# Minibinder substitutions against an HD-GYP domain-containing protein from Niallia

Target sequence: MAVTTQFTVETLLASLRSHCPATYEHSIRVGNLLEAFTAYLGMENTYMFELGSLHDCGKLLIPSKLLNKEGKLTKSEYEEIKKHTRYGYEIILDTADFPRTYAKSILFHHENINKSGYYSLAGNDIPLLGRIIRIIDSYDTMLNGRIYQKPLKKERILSELIELKDKYYDSNLLDKFISFIKTIE

Starting binder sequence: SFTEGQNTAIVNMKEAINIYDRYKDDGEMAQLVREAKDLIQYFLLEYFGLDVKEEDLLKYMDIVRAL

Predicted structure:
Amino acid sequence: MAVTTQFTVETLLASLRSHCPATYEHSIRVGNLLEAFTAYLGMENTYMFELGSLHDCGKLLIPSKLLNKEGKLTKSEYEEIKKHTRYGYEIILDTADFPRTYAKSILFHHENINKSGYYSLAGNDIPLLGRIIRIIDSYDTMLNGRIYQKPLKKERILSELIELKDKYYDSNLLDKFISFIKTIE
Amino acid sequence: SFTEGQNTAIVNMKEAINIYDRYKDDGEMAQLVREAKDLIQYFLLEYFGLDVKEEDLLKYMDIVRAL
Repeated sequence: MAVTTQFTVETLLASLRSHCPATYEHSIRVGNLLEAFTAYLGMENTYMFELGSLHDCGKLLIPSKLLNKEGKLTKSEYEEIKKHTRYGYEIILDTADFPRTYAKSILFHHENINKSGYYSLAGNDIPLLGRIIRIIDSYDTMLNGRIYQKPLKKERILSELIELKDKYYDSNLLDKFISFIKTIE
Repeated sequence: SFTEGQNTAIVNMKEAINIYDRYKDDGEMAQLVREAKDLIQYFLLEYFGLDVKEEDLLKYMDIVRAL
């Protein structure tokens, strides 16, 4: 029985904003999209804003200099950044005002249907919300860009997502996501 | 009082301490435990200028828990 420090969603988000502002902004957008998309799907969505906002919280345990590095990352640096999924899982276990039941969705949010993700899970072995976040994360990153990628127009983004249907993305979820995006234009 | 960066580092170190406490006796998680300890040392040096050696790390972890 371990006595551990308990955190709140508010504390974690404030820390994320301080540690990596770009990750914080991306995470808030993913939270808003996850809440809206799960509502569109008719799912119970009480914690979906928080889940999306916390999906990258493991980056708190990645040095900010690495997260903000300009230029090409080495293989070793990519492997270090990949650890954020496990660190996020561990952080959620100590978050008092957020259900632990979502921790595995954070752990596996970089899994691809074709088993090419971080933990080589495939298909329905990936939590439903992990499969949903995978789509939303890709969408937001392409829409808003990152250090080395200019923002893409929505038509191009949908084409890119469809190219990887049934490879990275759950086919049924992607079809519904595309329909959803067209409703919020 | 601490700067915003130091306050965030304290939160981050407490997160790493939780990982250490959860797995310190689990040999299968030895690499994760090593990572947690390295992160605590990193945050102490980067944000507080404290170059804490391995043999003193448990003492400093107790100090951080108390913050």

All structures and outcomes here were computed rather than measured, and real binding may differ.

## 1. Candidate T8N, N12V, E35Q

The T8N, N12V, E35Q variant, modelled with the target, was seemingly a far weaker binder than the starting design. It could not be placed reliably. Originally, binder T8, N12 and E35 had hydrogen-bonded to target S18, the L60 backbone and Y87, respectively, and E35 had formed a salt bridge with K83. Valine lacks a hydrogen-bonding side chain and glutamine lacks charge, so several anchors may have failed together.

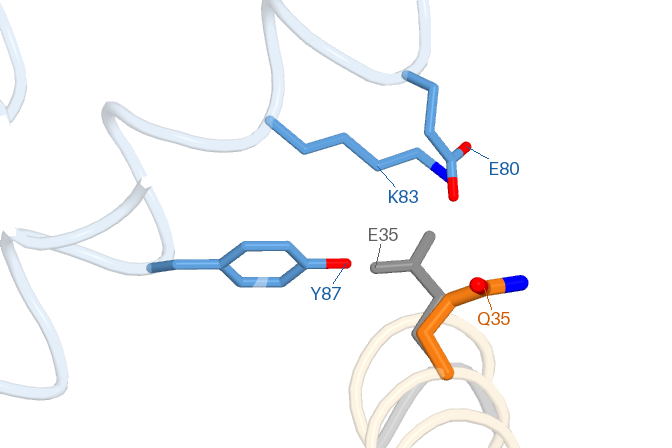
E35Q laid onto the earlier pose near target E80, K83 and Y87, with the old side chain gray, the new one orange and target residues blue. Dashes in these pictures mark polar contacts in a single prediction; the description keeps to bonds found in a majority of the models.

## 2. Candidate N18D, Y23G, E35L

The main point about N18D, Y23G and E35L was that they greatly weakened the predicted interaction. No dependable pose emerged. Binder N18 had hydrogen-bonded to target D94 and the T5 backbone, and aspartate could repel D94. Glycine could not replace Y23's hydrogen bond to target E90, nor leucine E35's salt bridge.

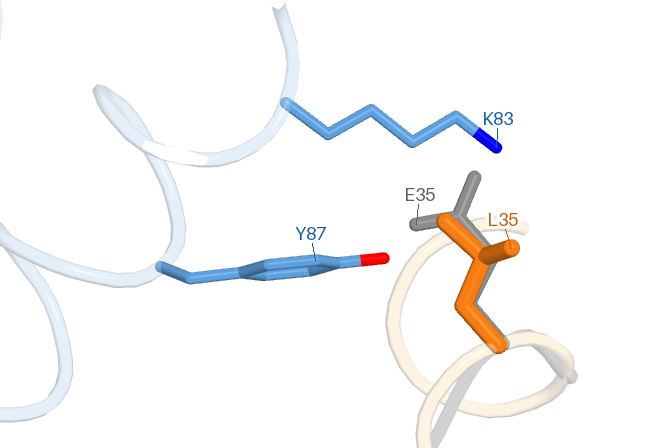
E35L overlaid on the earlier pose beside target K83 and Y87.

## 3. Candidate N12Q, L32Y

Against the starting design, N12Q with L32Y was predicted to be far better, and became the running best. In the binder's first helix, Q12 kept the hydrogen bond to the target's L60 backbone and added one to H19, plausibly through its longer reach. In the second helix, Y32 traded packing on target Y87 for packing and hydrogen bonding with R86. Binder E35 gained a salt bridge to R86 but lost its bond to Y87, while E15 sat near the like-charged target D94.

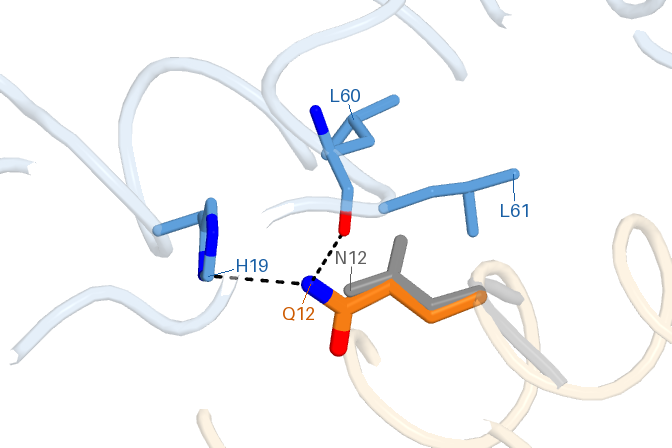
N12Q with target H19, L60 and L61.

## 4. Candidate E15M, R22Y

Modelled in complex, the E15M, R22Y variant seemed to bind about as well as the running best, which was retained. Binder M15 kept contact with target F7 and I91, added L60 and L61, and removed the charge near D94. Y22, however, had no persistent contact, whereas R22 had formed salt bridges with target E90 and D94. A hydrophobic gain may have offset an electrostatic loss.

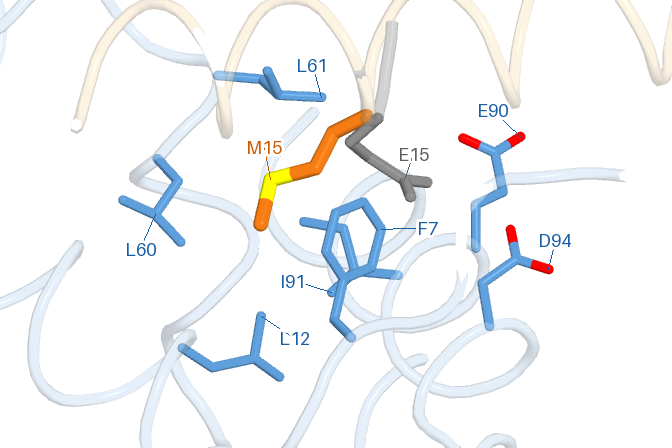
E15M among target F7, L60, L61, I91 and D94.

## 5. Candidate E4Q, K14Q, R65M

Together, E4Q, K14Q and R65M left the predicted interaction essentially unchanged and were not kept. Like their predecessors, binder Q4 lay against target S18 and Q14 against T5 and F7, suggesting that neither contact needed a charge. M65, in the third helix, added packing on target T5 without evident benefit.

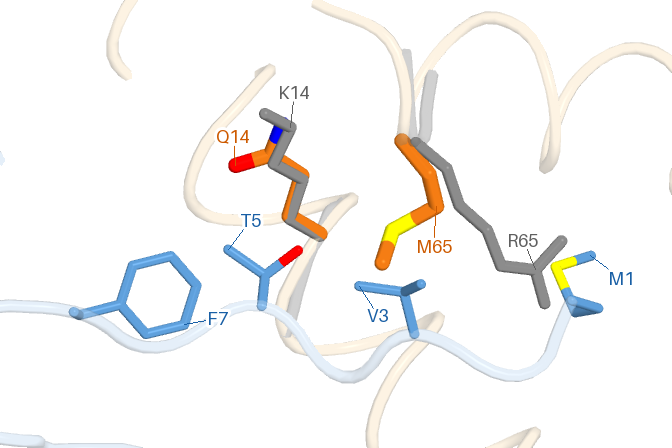
K14Q and R65M near target V3, T5 and F7.

## 6. Candidate E15W, N18L, E46D

Relative to the running best, E15W, N18L and E46D were predicted to be far worse. Binder W15 touched target F7, L12, S15 and L60 but no longer I91, and L18 lost both of N18's hydrogen bonds. Binder E4, V11 and K14 also lost packing, perhaps because the bulky tryptophan displaced their helix. A new salt bridge from binder D46 to target K65 did not rescue the candidate.

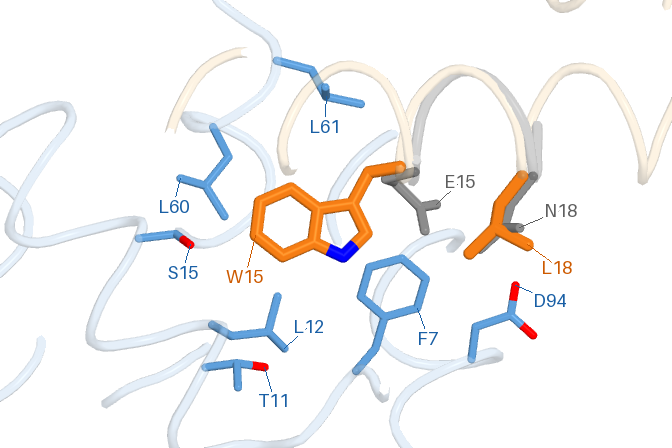
E15W and N18L with target F7, L12, S15, L60 and D94.

## 7. Candidate Y42M, E46T

The modelled Y42M, E46T variant appeared to be a much weaker binder than the running best, with an uncertain position on the target. Binder Y42 had rested on target P63, while E46 only grazed K65. Aromatic rings stack well on proline, so losing the ring may have mattered, as might threonine's poorer fit to a helix.

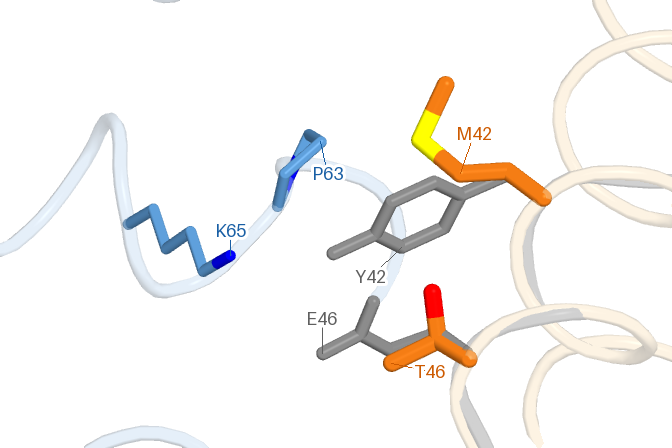
Y42M and E46T superimposed on the earlier pose near target P63 and K65.

## 8. Candidate F43E, E46L, R65E

F43E, E46L and R65E sharply weakened the predicted interaction, leaving no trustworthy pose. Binder F43 had only brushed target L60 and L61, E46 had skimmed K65, and R65 had no lasting contact. These slight contacts did not explain the drop, although a charge replacing phenylalanine might have disturbed the binder's own packing.

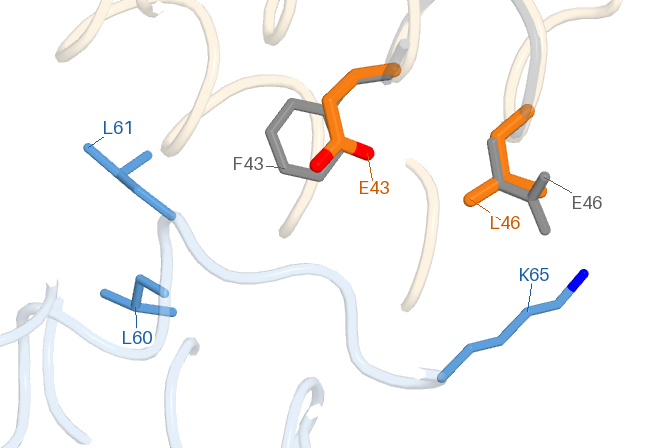
F43E and E46L laid onto the earlier pose near target L60, L61 and K65.

## 9. Candidate D21E, R22Y

Compared with the running best, D21E with R22Y was computed to be far worse, and its placement was unreliable. Binder D21 had made no stable contact, so losing R22's salt bridges was the likelier cause. R22Y had been tolerated in candidate 4, possibly because E15M compensated there.

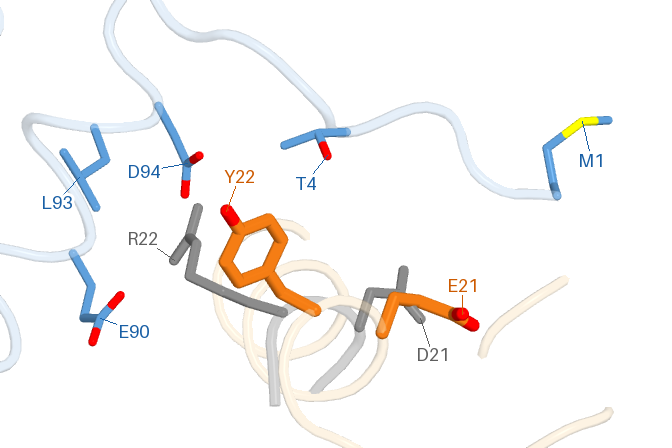
D21E and R22Y overlaid on the earlier pose near target E90, L93 and D94.

## 10. Candidate E15L, Y32L, E55K

The E15L, Y32L, E55K variant was seemingly a stronger binder when modelled, and became the running best, carrying Q12 forward. Binder L15 nestled among target F7, L12, L60, L61 and I91, and the charge near D94 was gone. Matching this hydrophobic patch probably drove the gain, though E15L was not tested alone. The restored L32 packed on target R86 and Y87, and binder E35 exchanged its R86 salt bridge for the original hydrogen bond to Y87. Position 55 had no steady target contact before or after.

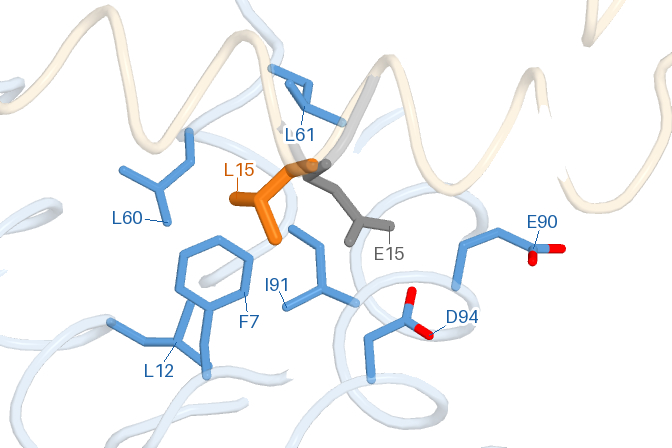
E15L surrounded by target F7, L12, L60, L61 and I91.

## 11. Candidate V11I, Y23F, E35R

The combination of V11I, Y23F and E35R severely weakened the predicted interaction. No reliable pose was found. Binder V11 had packed on target F7, a role isoleucine could plausibly fill. Phenylalanine, however, lacked the hydroxyl that Y23 offered target E90, and arginine put a positive charge where E35 had paired with target K83.

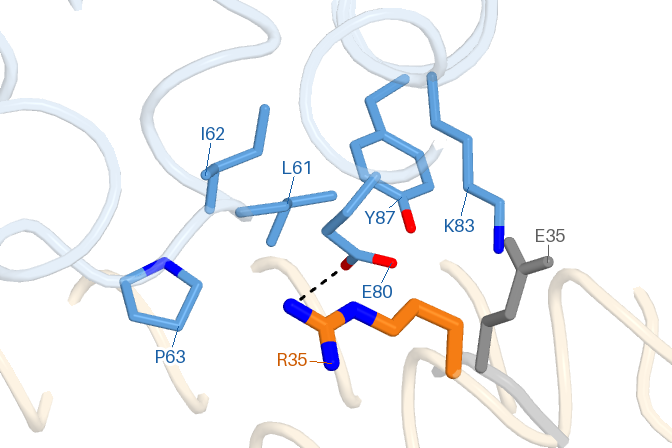
E35R near target E80, K83 and Y87.

## 12. Candidate E4L, V11I, K14R

Against the running best, E4L, V11I and K14R were predicted to be roughly equivalent and were not adopted. Binder L4 made only glancing contact with target S18, I11 still packed on F7, and R14 added packing and a hydrogen bond with T5. This tolerance suggested that V11I was not the main problem in candidate 11.

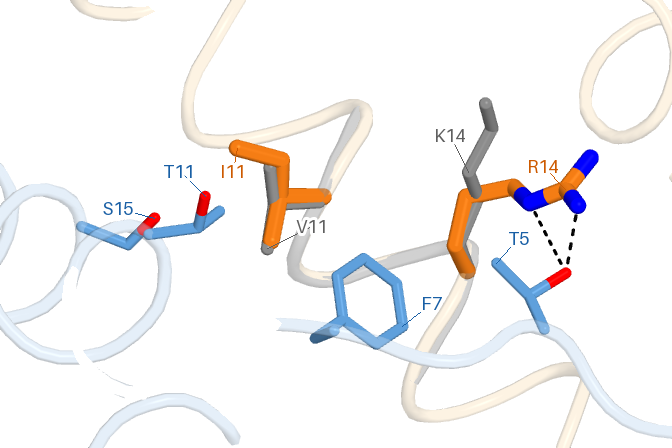
V11I and K14R beside target T5, F7, T11 and S15.

## 13. Candidate N18D, E35R

In the model, the N18D, E35R variant looked a far weaker binder than the running best and could not be positioned with confidence. Both substitutions risked repulsion: binder D18 with target D94, and binder R35 with target K83. Every candidate that replaced N18 or E35 fared much worse, though neither was changed alone.

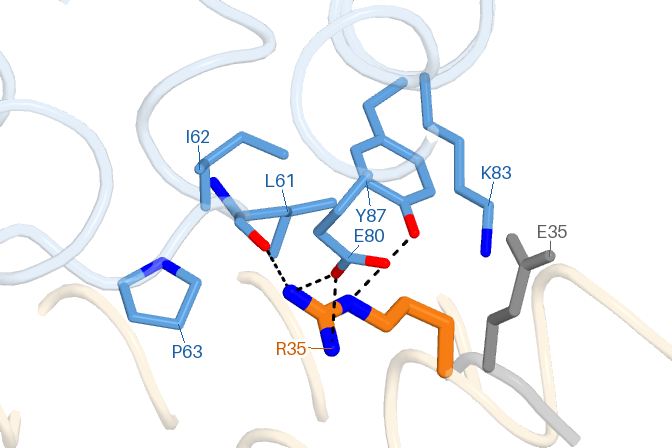
E35R with target P63, E80, K83 and Y87.

## 14. Candidate M29E, Q41R

M29E and Q41R made little difference to the predicted interaction, so the running best stood. In a binder loop, E29 formed a salt bridge with target R86, which M29 had hardly reached. Binder Y23 also hydrogen-bonded to R86, but L32 lost its packing there, perhaps cancelling the gain. Position 41 made no consistent target contact as either residue.

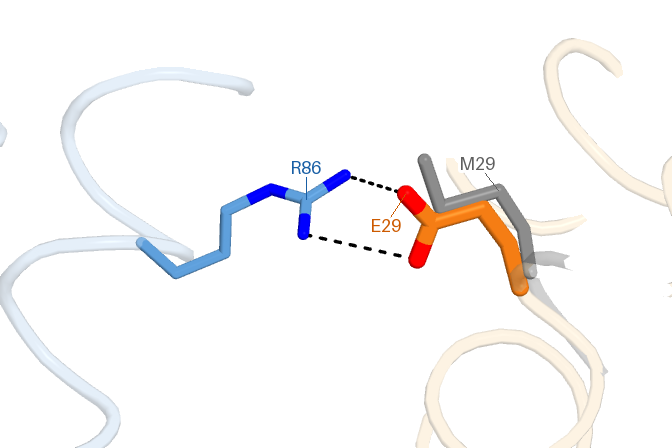
M29E beside target R86.

## 15. Candidate Q12A, L15P, L32F

Relative to the running best, Q12A, L15P and L32F were predicted to be worse and were discarded. Binder A12 lost the hydrogen bonds to target H19 and the L60 backbone. P15 kept target F7, L61 and I91 but lost L12 and L60, and proline may also have distorted the helix. F32 added packing on target E90, apparently too little to compensate.

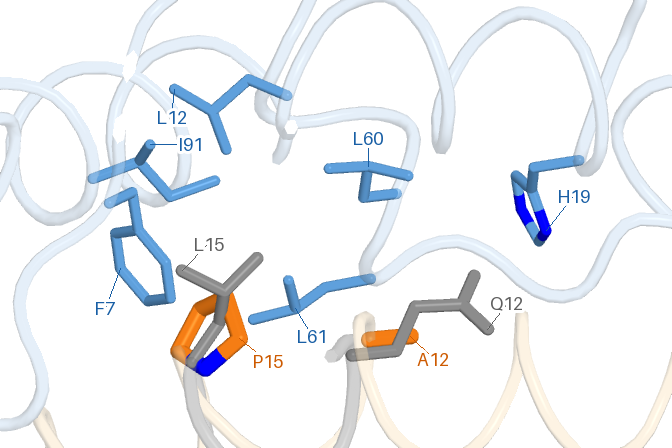
Q12A and L15P near target F7, L12, H19, L60, L61 and I91.

## What the predictions favored

Candidate 10 was the overall best, differing from the start by N12Q, E15L and E55K. It was predicted to be far better than the starting design, with a confidently modelled interface.

Final binder sequence: SFTEGQNTAIVQMKLAINIYDRYKDDGEMAQLVREAKDLIQYFLLEYFGLDVKEKDLLKYMDIVRAL

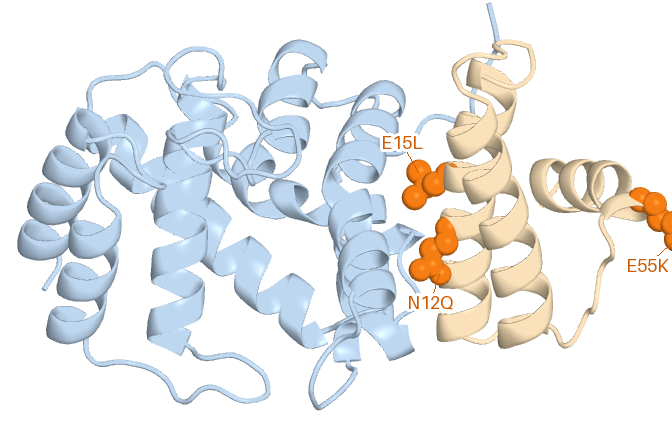
The final complex, with the target pale blue, the binder pale orange and side chains that differ from the start as orange spheres.

Substitutions always came in groups, so the preferences at individual positions were inferred. The predictions favored a medium-sized hydrophobic side chain, such as leucine, at binder position 15, facing target F7, L12, L60, L61 and I91. Around it they favored matched polar groups on the binder: Q12 for target H19 and the L60 backbone, N18 for the T5 backbone and D94, positive R22 for E90 and D94, Y23's hydroxyl for E90, and negative E35 for K83 and Y87. Binder T8 on target S18, L32 and L39 on Y87, and Y42 on P63 completed the main contacts.

Binder positions 4, 11, 14, 29, 41 and 55 appeared tolerant. The predictions argued against tryptophan or proline at 15, an acid at 18, and removing or reversing the charge at 35. They also suggested caution in replacing binder Y42, F43 or E46, even though the last two had little contact with the target.